# Binder variants against a mycobacterial DUF732 protein

The target is a DUF732 domain-containing protein from Mycobacteriaceae: MNWILRTAALAGVASMALLCGPPAHADDASYIAALDANGVFRSGPPNARLSAGHRFCNQLRSGATVDQVVDAYARRPSFGGPSMVDDLTVNLRPVIDIAQHELCPDTLT

The starting minibinder is: GKILDFLLILDLLSFDLIYYVNPGAENIDEKAKIIKEIILKVIKEIKNIEKQAKEIKKELKKKGLDKISDGFFLEKFKELMKFAQ

The predicted pose of the binder on its target:
Amino acid sequence: MNWILRTAALAGVASMALLCGPPAHADDASYIAALDANGVFRSGPPNARLSAGHRFCNQLRSGATVDQVVDAYARRPSFGGPSMVDDLTVNLRPVIDIAQHELCPDTLT
Amino acid sequence: GKILDFLLILDLLSFDLIYYVNPGAENIDEKAKIIKEIILKVIKEIKNIEKQAKEIKKELKKKGLDKISDGFFLEKFKELMKFAQ
């Protein structure tokens, strides 16, 4: 028992570097979970919902303010009828806040 | 600025085009990036809006991203280009 735990601990440290790339998928999962827990931006497939979060991060890192992003989304061309983007914009500020905390906390300052 | 607004709206438009055609699509970010790159390239090289829309649709067909009707695409492309001016 104890020798296995000691060996596993050393192997565990080395093995953590071998996990499938950075734990970006863990950040992705926490973002989706936070959206679901807050009941916001619930429509669309998981990859599209996740993509929107990373797009917010990219926009903010490129120099956009949250207000500029919100304003641009409000003025966007509409495709007519319900869409994932329409659902996204109903609670857009909470969605951006969740993306900032879970995906890009560097944009909060 | 108008340039930042255009880029933000372009990002949404290219994402919506993929979702509108196939909401379950894999590689949606890669496909949306391709659409954005095509649009940006064409608007730099061609200045007539109708010629731009035709060229964009031609390039989208080459990439298999052509399920949007020509009339619907032209309408939404014209709306996008209002933010470029």

All structures here are predicted, and the binding outcomes are computed from them rather than measured.

## L8M+N27E

What is the expected binding outcome of L8M+N27E? Probably diminished binding, so the starting design remains the baseline for comparison. Binder L8, in helix 1, nestles against target Q59, Q68, V69 and A72, while loop residue N27 has no stable partner. The variant cannot be placed reliably, perhaps because flexible methionine fits this patch less snugly than branched leucine.

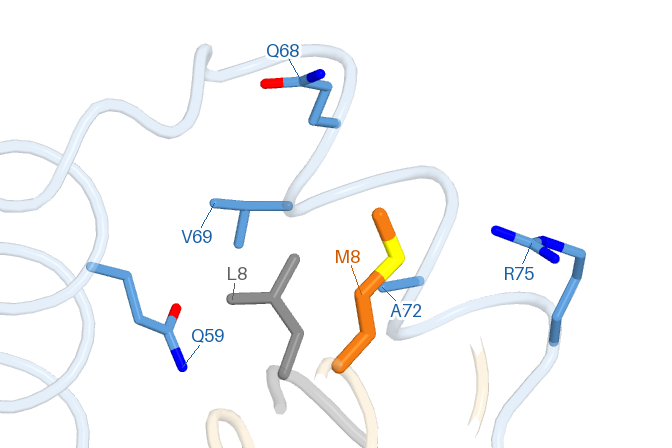
L8M overlaid near target Q59, Q68, V69 and A72, with the old side chain gray, the new orange and the target's residues blue. These views use one predicted model apiece and draw its polar contacts as dashes; a bond that most other predictions lack is treated as absent in the text.

## L12I

Does L12I improve or worsen predicted binding? It worsens it. In helix 1, binder L12 rests against target Y73 and R76, whereas the variant finds no convincing position. Isoleucine is similarly hydrophobic but branches nearer the backbone, which suggests that shape matters here. L12 stays.

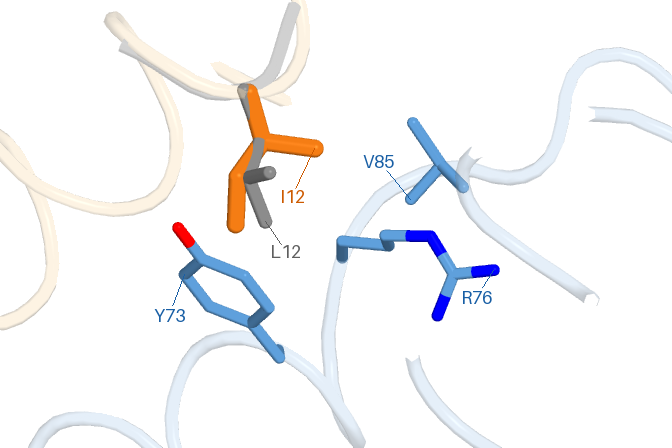
L12I overlaid near target Y73, R76 and V85.

## I28M+K36L

Does I28M+K36L make the modelled association less stable? Yes, and neither replacement is kept. Both lie in binder helix 2, where I28 meets target N47 and A48 and K36 makes no lasting contact. The new arrangement is uncertain; losing either isoleucine's compact fit or lysine's charge could be responsible.

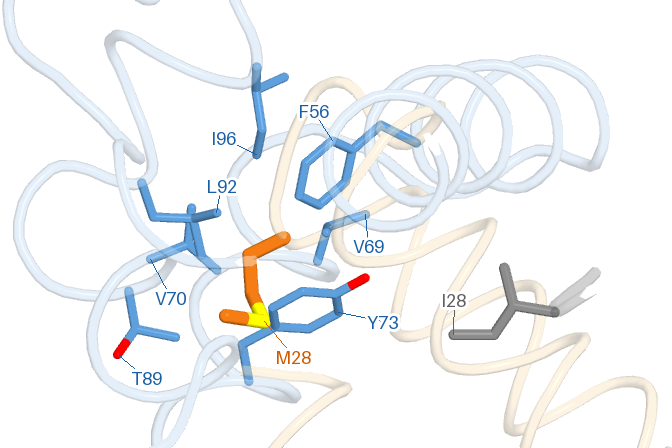
I28M overlaid on the earlier pose, with target F56, V69 and Y73.

## F15D+K76D

Judge F15D+K76D: does predicted binding drop? Yes, it drops, and the baseline stands. Binder F15, in helix 1, lies against target R55 and M84. Binder K76, in helix 4, touches target S78 and F79 and hydrogen-bonds to the S78 backbone. Short, charged aspartate supplies neither a broad nonpolar face nor a hydrogen-bond donor, which may explain why no clear binding mode emerges.

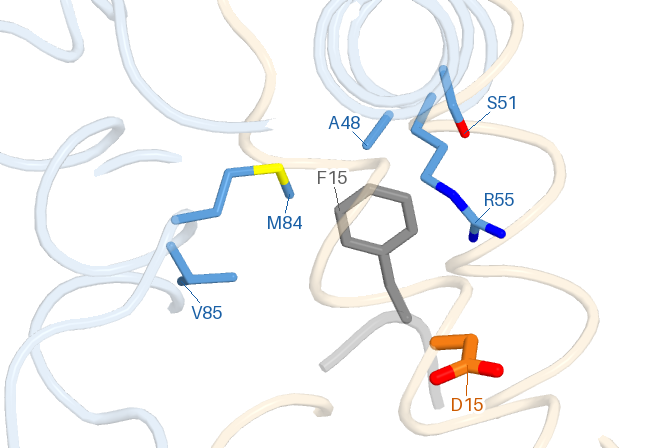
F15D overlaid near target R55, M84 and V85.

## L8N+F15I

What is the predicted binding consequence of L8N+F15I? Decline. The variant has no dependable placement and is set aside. Asparagine puts a polar group where binder L8 covers target V69 and A72, and isoleucine removes the ring beside target R55 and M84. Either helix 1 replacement could cost nonpolar packing.

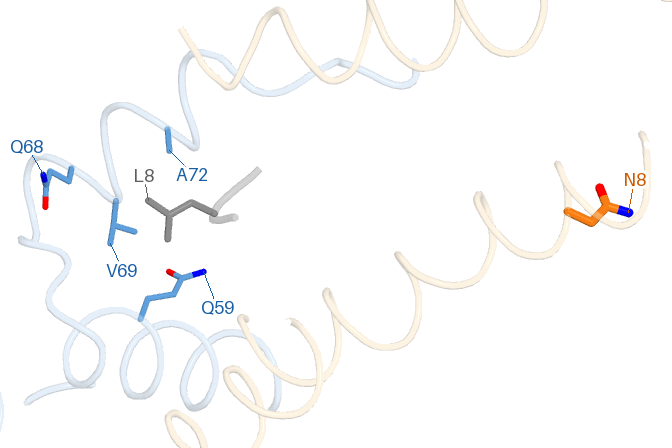
L8N overlaid near target Q59, Q68, V69 and A72.

## I9Q

What binding outcome is expected of I9Q? Probably diminished binding, leaving the baseline unchanged. Binder I9, in helix 1, leans on target A72 and R76, while glutamine's contacts cannot be assigned with confidence. In this sequence background, a polar amide may not make up for the lost hydrophobic contact.

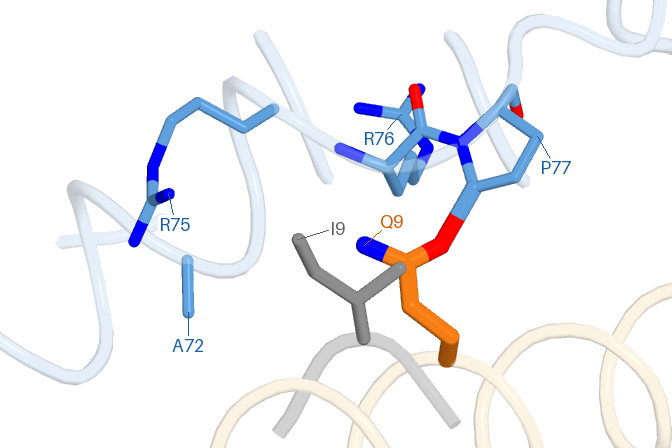
I9Q with target A72, R75, R76 and P77.

## D16A

Is D16A predicted to improve or worsen binding? To worsen it, so D16 stays. This binder helix 1 residue sits against target F79 and V85. Alanine favors helices but has less reach and no charge, and either loss might account for the variant's poorly defined position.

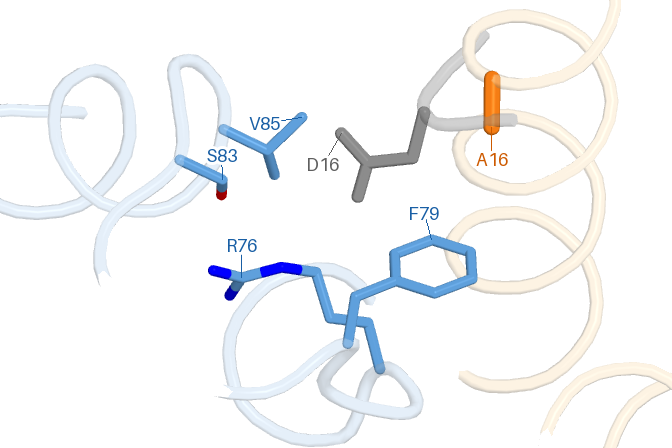
D16A overlaid near target R76, F79 and V85.

## D5K+F15D

Does D5K+F15D destabilize the modelled complex? Yes, association becomes less stable, with no reliable geometry, and the pair is dropped. In helix 1, binder D5 lies near target D71 and forms a salt bridge with target R75. Lysine could relieve repulsion from the first but repel the second. Meanwhile, F15D again removes the ring from target R55 and M84, so the cause is ambiguous.

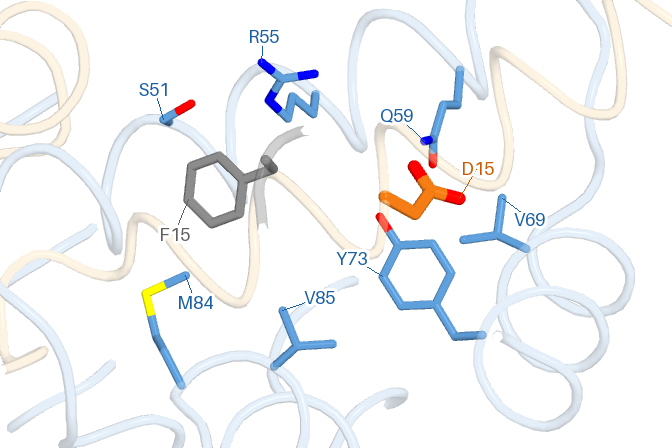
F15D overlaid near target S51, R55 and M84.

## K36I+L80M

Judge K36I+L80M: does computed binding fall? Yes, it falls, and the baseline holds. Binder K36 in helix 2 has no steady partner, and L80 in helix 4 only grazes target P77. These sparse contacts do not explain the result, and the variant's own are uncertain.

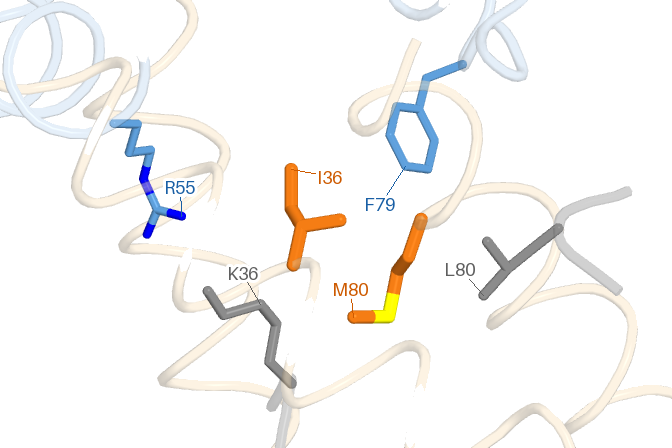
K36I+L80M overlaid on the earlier pose, with target R55 and F79.

## L13F

What verdict describes the predicted effect of L13F on binding? Improvement, and a large one. Binder L13, in helix 1, touches target F79; phenylalanine keeps that contact and also reaches target P77. Aromatic rings pair well with both phenylalanine and proline, so fuller coverage of this target loop is a plausible reason. This variant becomes the baseline.

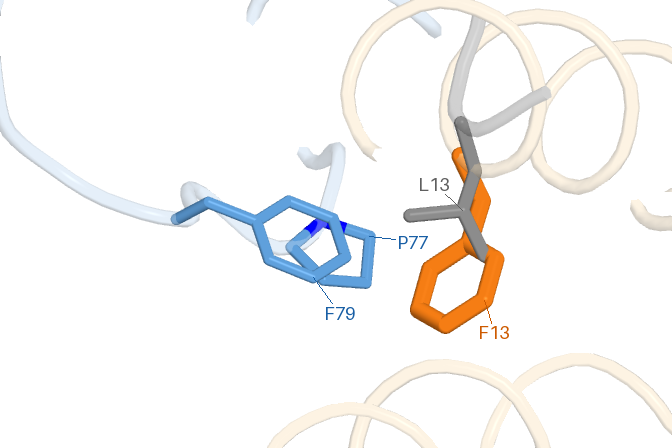
L13F with target P77 and F79.

## D5L

What is the expected outcome of D5L? Probably greatly diminished binding, so D5 is retained. Leucine cannot form the salt bridge from binder helix 1 to target R75, and the complex becomes ill defined. That attraction apparently outweighs any repulsion from target D71.

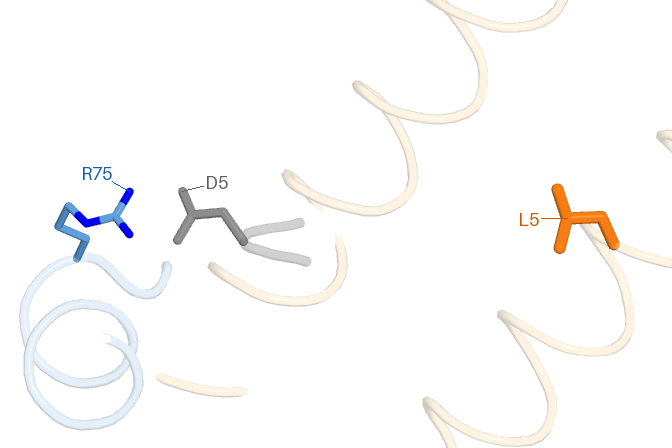
D5L overlaid near target R75.

## D11E+A32Y

Does D11E+A32Y improve or worsen modelled binding? It worsens it sharply, and neither replacement carries forward. Binder D11, in helix 1, forms a salt bridge with target R55 and a hydrogen bond with target Q59; binder A32, in helix 2, just brushes R55. No trustworthy placement results. Longer glutamate may misalign the polar contacts, or bulky tyrosine may crowd the arginine.

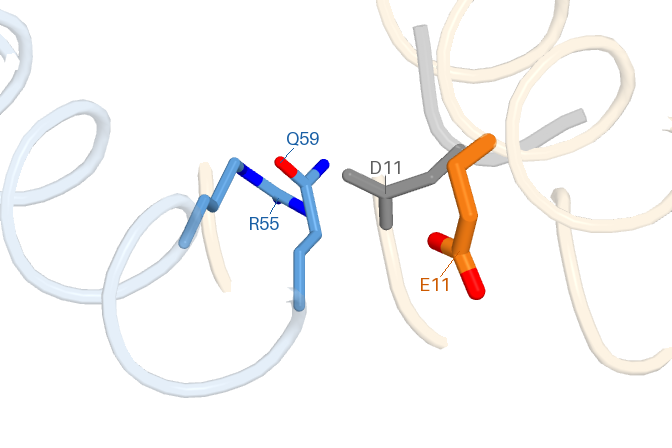
D11E overlaid near target R55 and Q59.

## F15I+K76M

Does F15I+K76M make the predicted association less stable? No, it becomes more stable, and both replacements enter the baseline. Binder I15 retains target R55 and V85 but loses M84. Binder M76 gives up the hydrogen bond to target S78 and lies along P77, S78 and F79. An uncharged chain may suit this largely nonpolar loop, though its effect is not isolated. Elsewhere, binder F13 loses target P77, and binder I28 loses target A48.

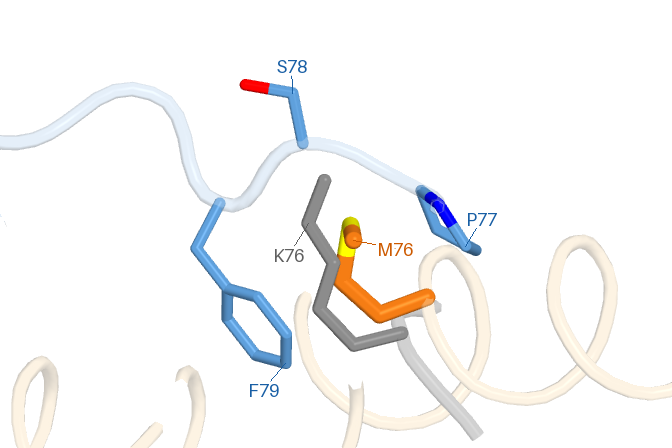
K76M with target P77, S78 and F79.

## L17A+D29Y

Judge L17A+D29Y: does predicted binding drop? Yes, steeply, and the baseline is kept. Binder L17, in helix 1, helps cover target F79, while binder D29, in helix 2, hydrogen-bonds to target S51 and pairs with R55's charge. Alanine shrinks that cover and tyrosine trades charge for bulk; either could leave the binder without a settled position.

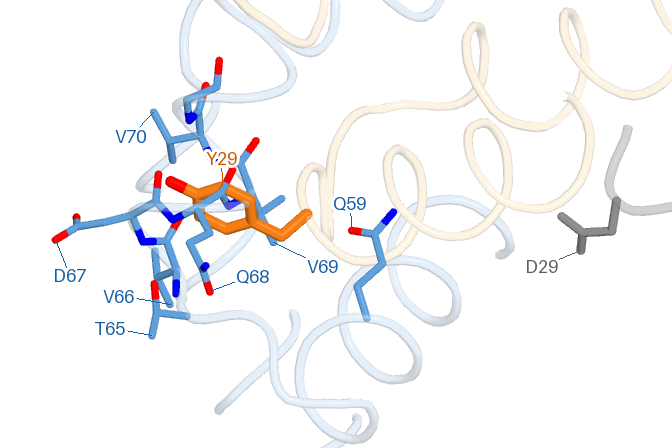
D29Y overlaid on the earlier pose, with target Q59, Q68 and V69.

## L12I on the current baseline

What does L12I now do to predicted binding? Decline, by a wide margin. Binder L12 contacts target A72, Y73 and R76, but I12 meets target A48, S51 and A52 because the binder sits differently. This again suggests that the original fit depends on leucine's shape, and L12 stays.

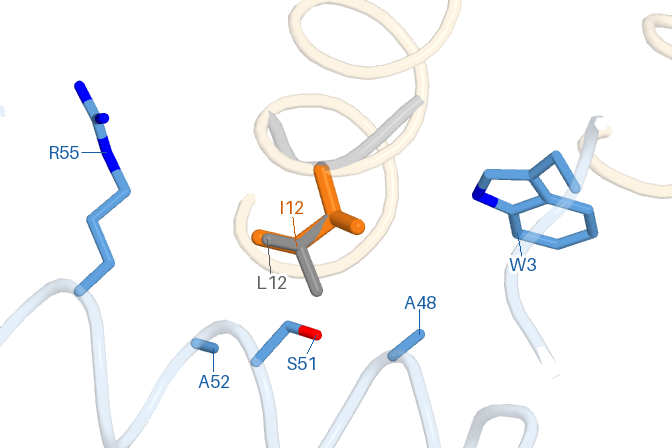
L12I with target A48, S51 and A52, the old binder overlaid on the new pose.

## I9Q+I15F

What is the expected binding outcome of I9Q+I15F? Probably improved binding, making this the baseline. In helix 1, binder Q9 hydrogen-bonds to the backbone of target A72 and still touches R76, though no longer R75. Restored binder F15 keeps target R55 but not V85.

Elsewhere, binder Y19 gains target A48 and P82, and binder I28 regains A48. Binder D11 and D29 lose their salt bridges to target R55, and binder D16 leaves target V85. Since I9Q alone hurts the starting design, the gain may depend on the changed background, the returning ring, or both.

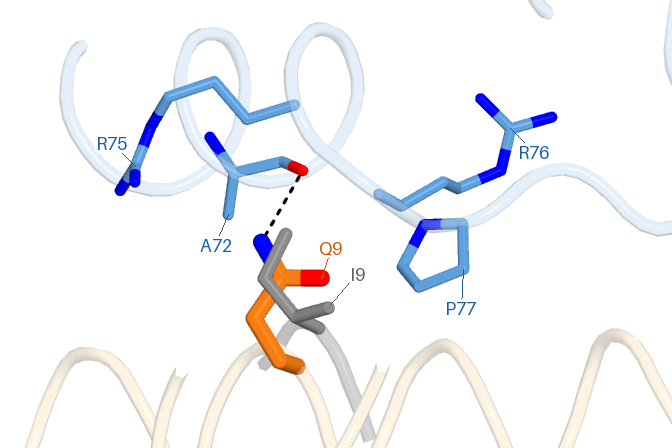
I9Q with target A72, R75, R76 and P77.

## D11L+F15W

Does D11L+F15W improve or worsen computed binding? It worsens it greatly, yields no credible arrangement, and is not kept. Leucine cannot reproduce binder D11's hydrogen bond to target Q59, and tryptophan, one turn along helix 1, may be too large beside target R55. Their effects cannot be separated.

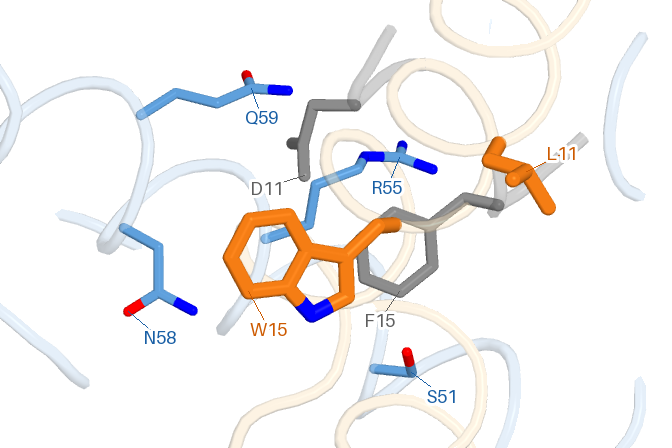
D11L+F15W overlaid near target S51, R55, N58 and Q59.

## What this target wants from a binder

The best design carries I9Q+L13F+K76M, has a confidently modelled interface and is predicted to bind far better than the start: GKILDFLLQLDLFSFDLIYYVNPGAENIDEKAKIIKEIILKVIKEIKNIEKQAKEIKKELKKKGLDKISDGFFLEMFKELMKFAQ

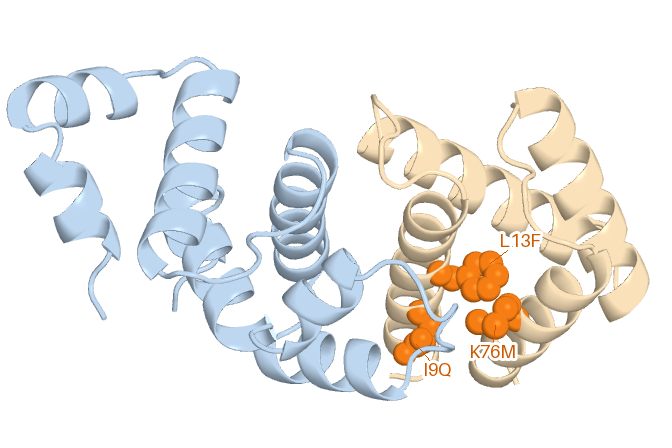
The final complex, with the target pale blue, the binder pale orange and side chains that differ from the start as orange spheres.

The predictions favor aromatic and nonpolar side chains around the target's P77–F79 loop. Binder F13, L17, Y20, I68, F72 and M76 all meet target F79, and L13F is the only replacement shown to help on its own. Along helix 1, they favor leucine at 8 and 12, facing the target helix around A72. Glutamine at 9 works in the company of F13, F15 and M76, while position 15 accepts phenylalanine or, in some settings, isoleucine.

The favored polar contacts come largely from binder aspartates: D5 and D16 form salt bridges with target R75 and R76, and D11 and D29 hydrogen-bond to target Q59 and S51, respectively.

The predictions argue most directly against D5L, L12I and D16A. With less certainty, because the evidence comes from paired replacements, they also disfavor aspartate or tryptophan at binder position 15 and the replacements tried at L8, D11, L17, I28 and D29.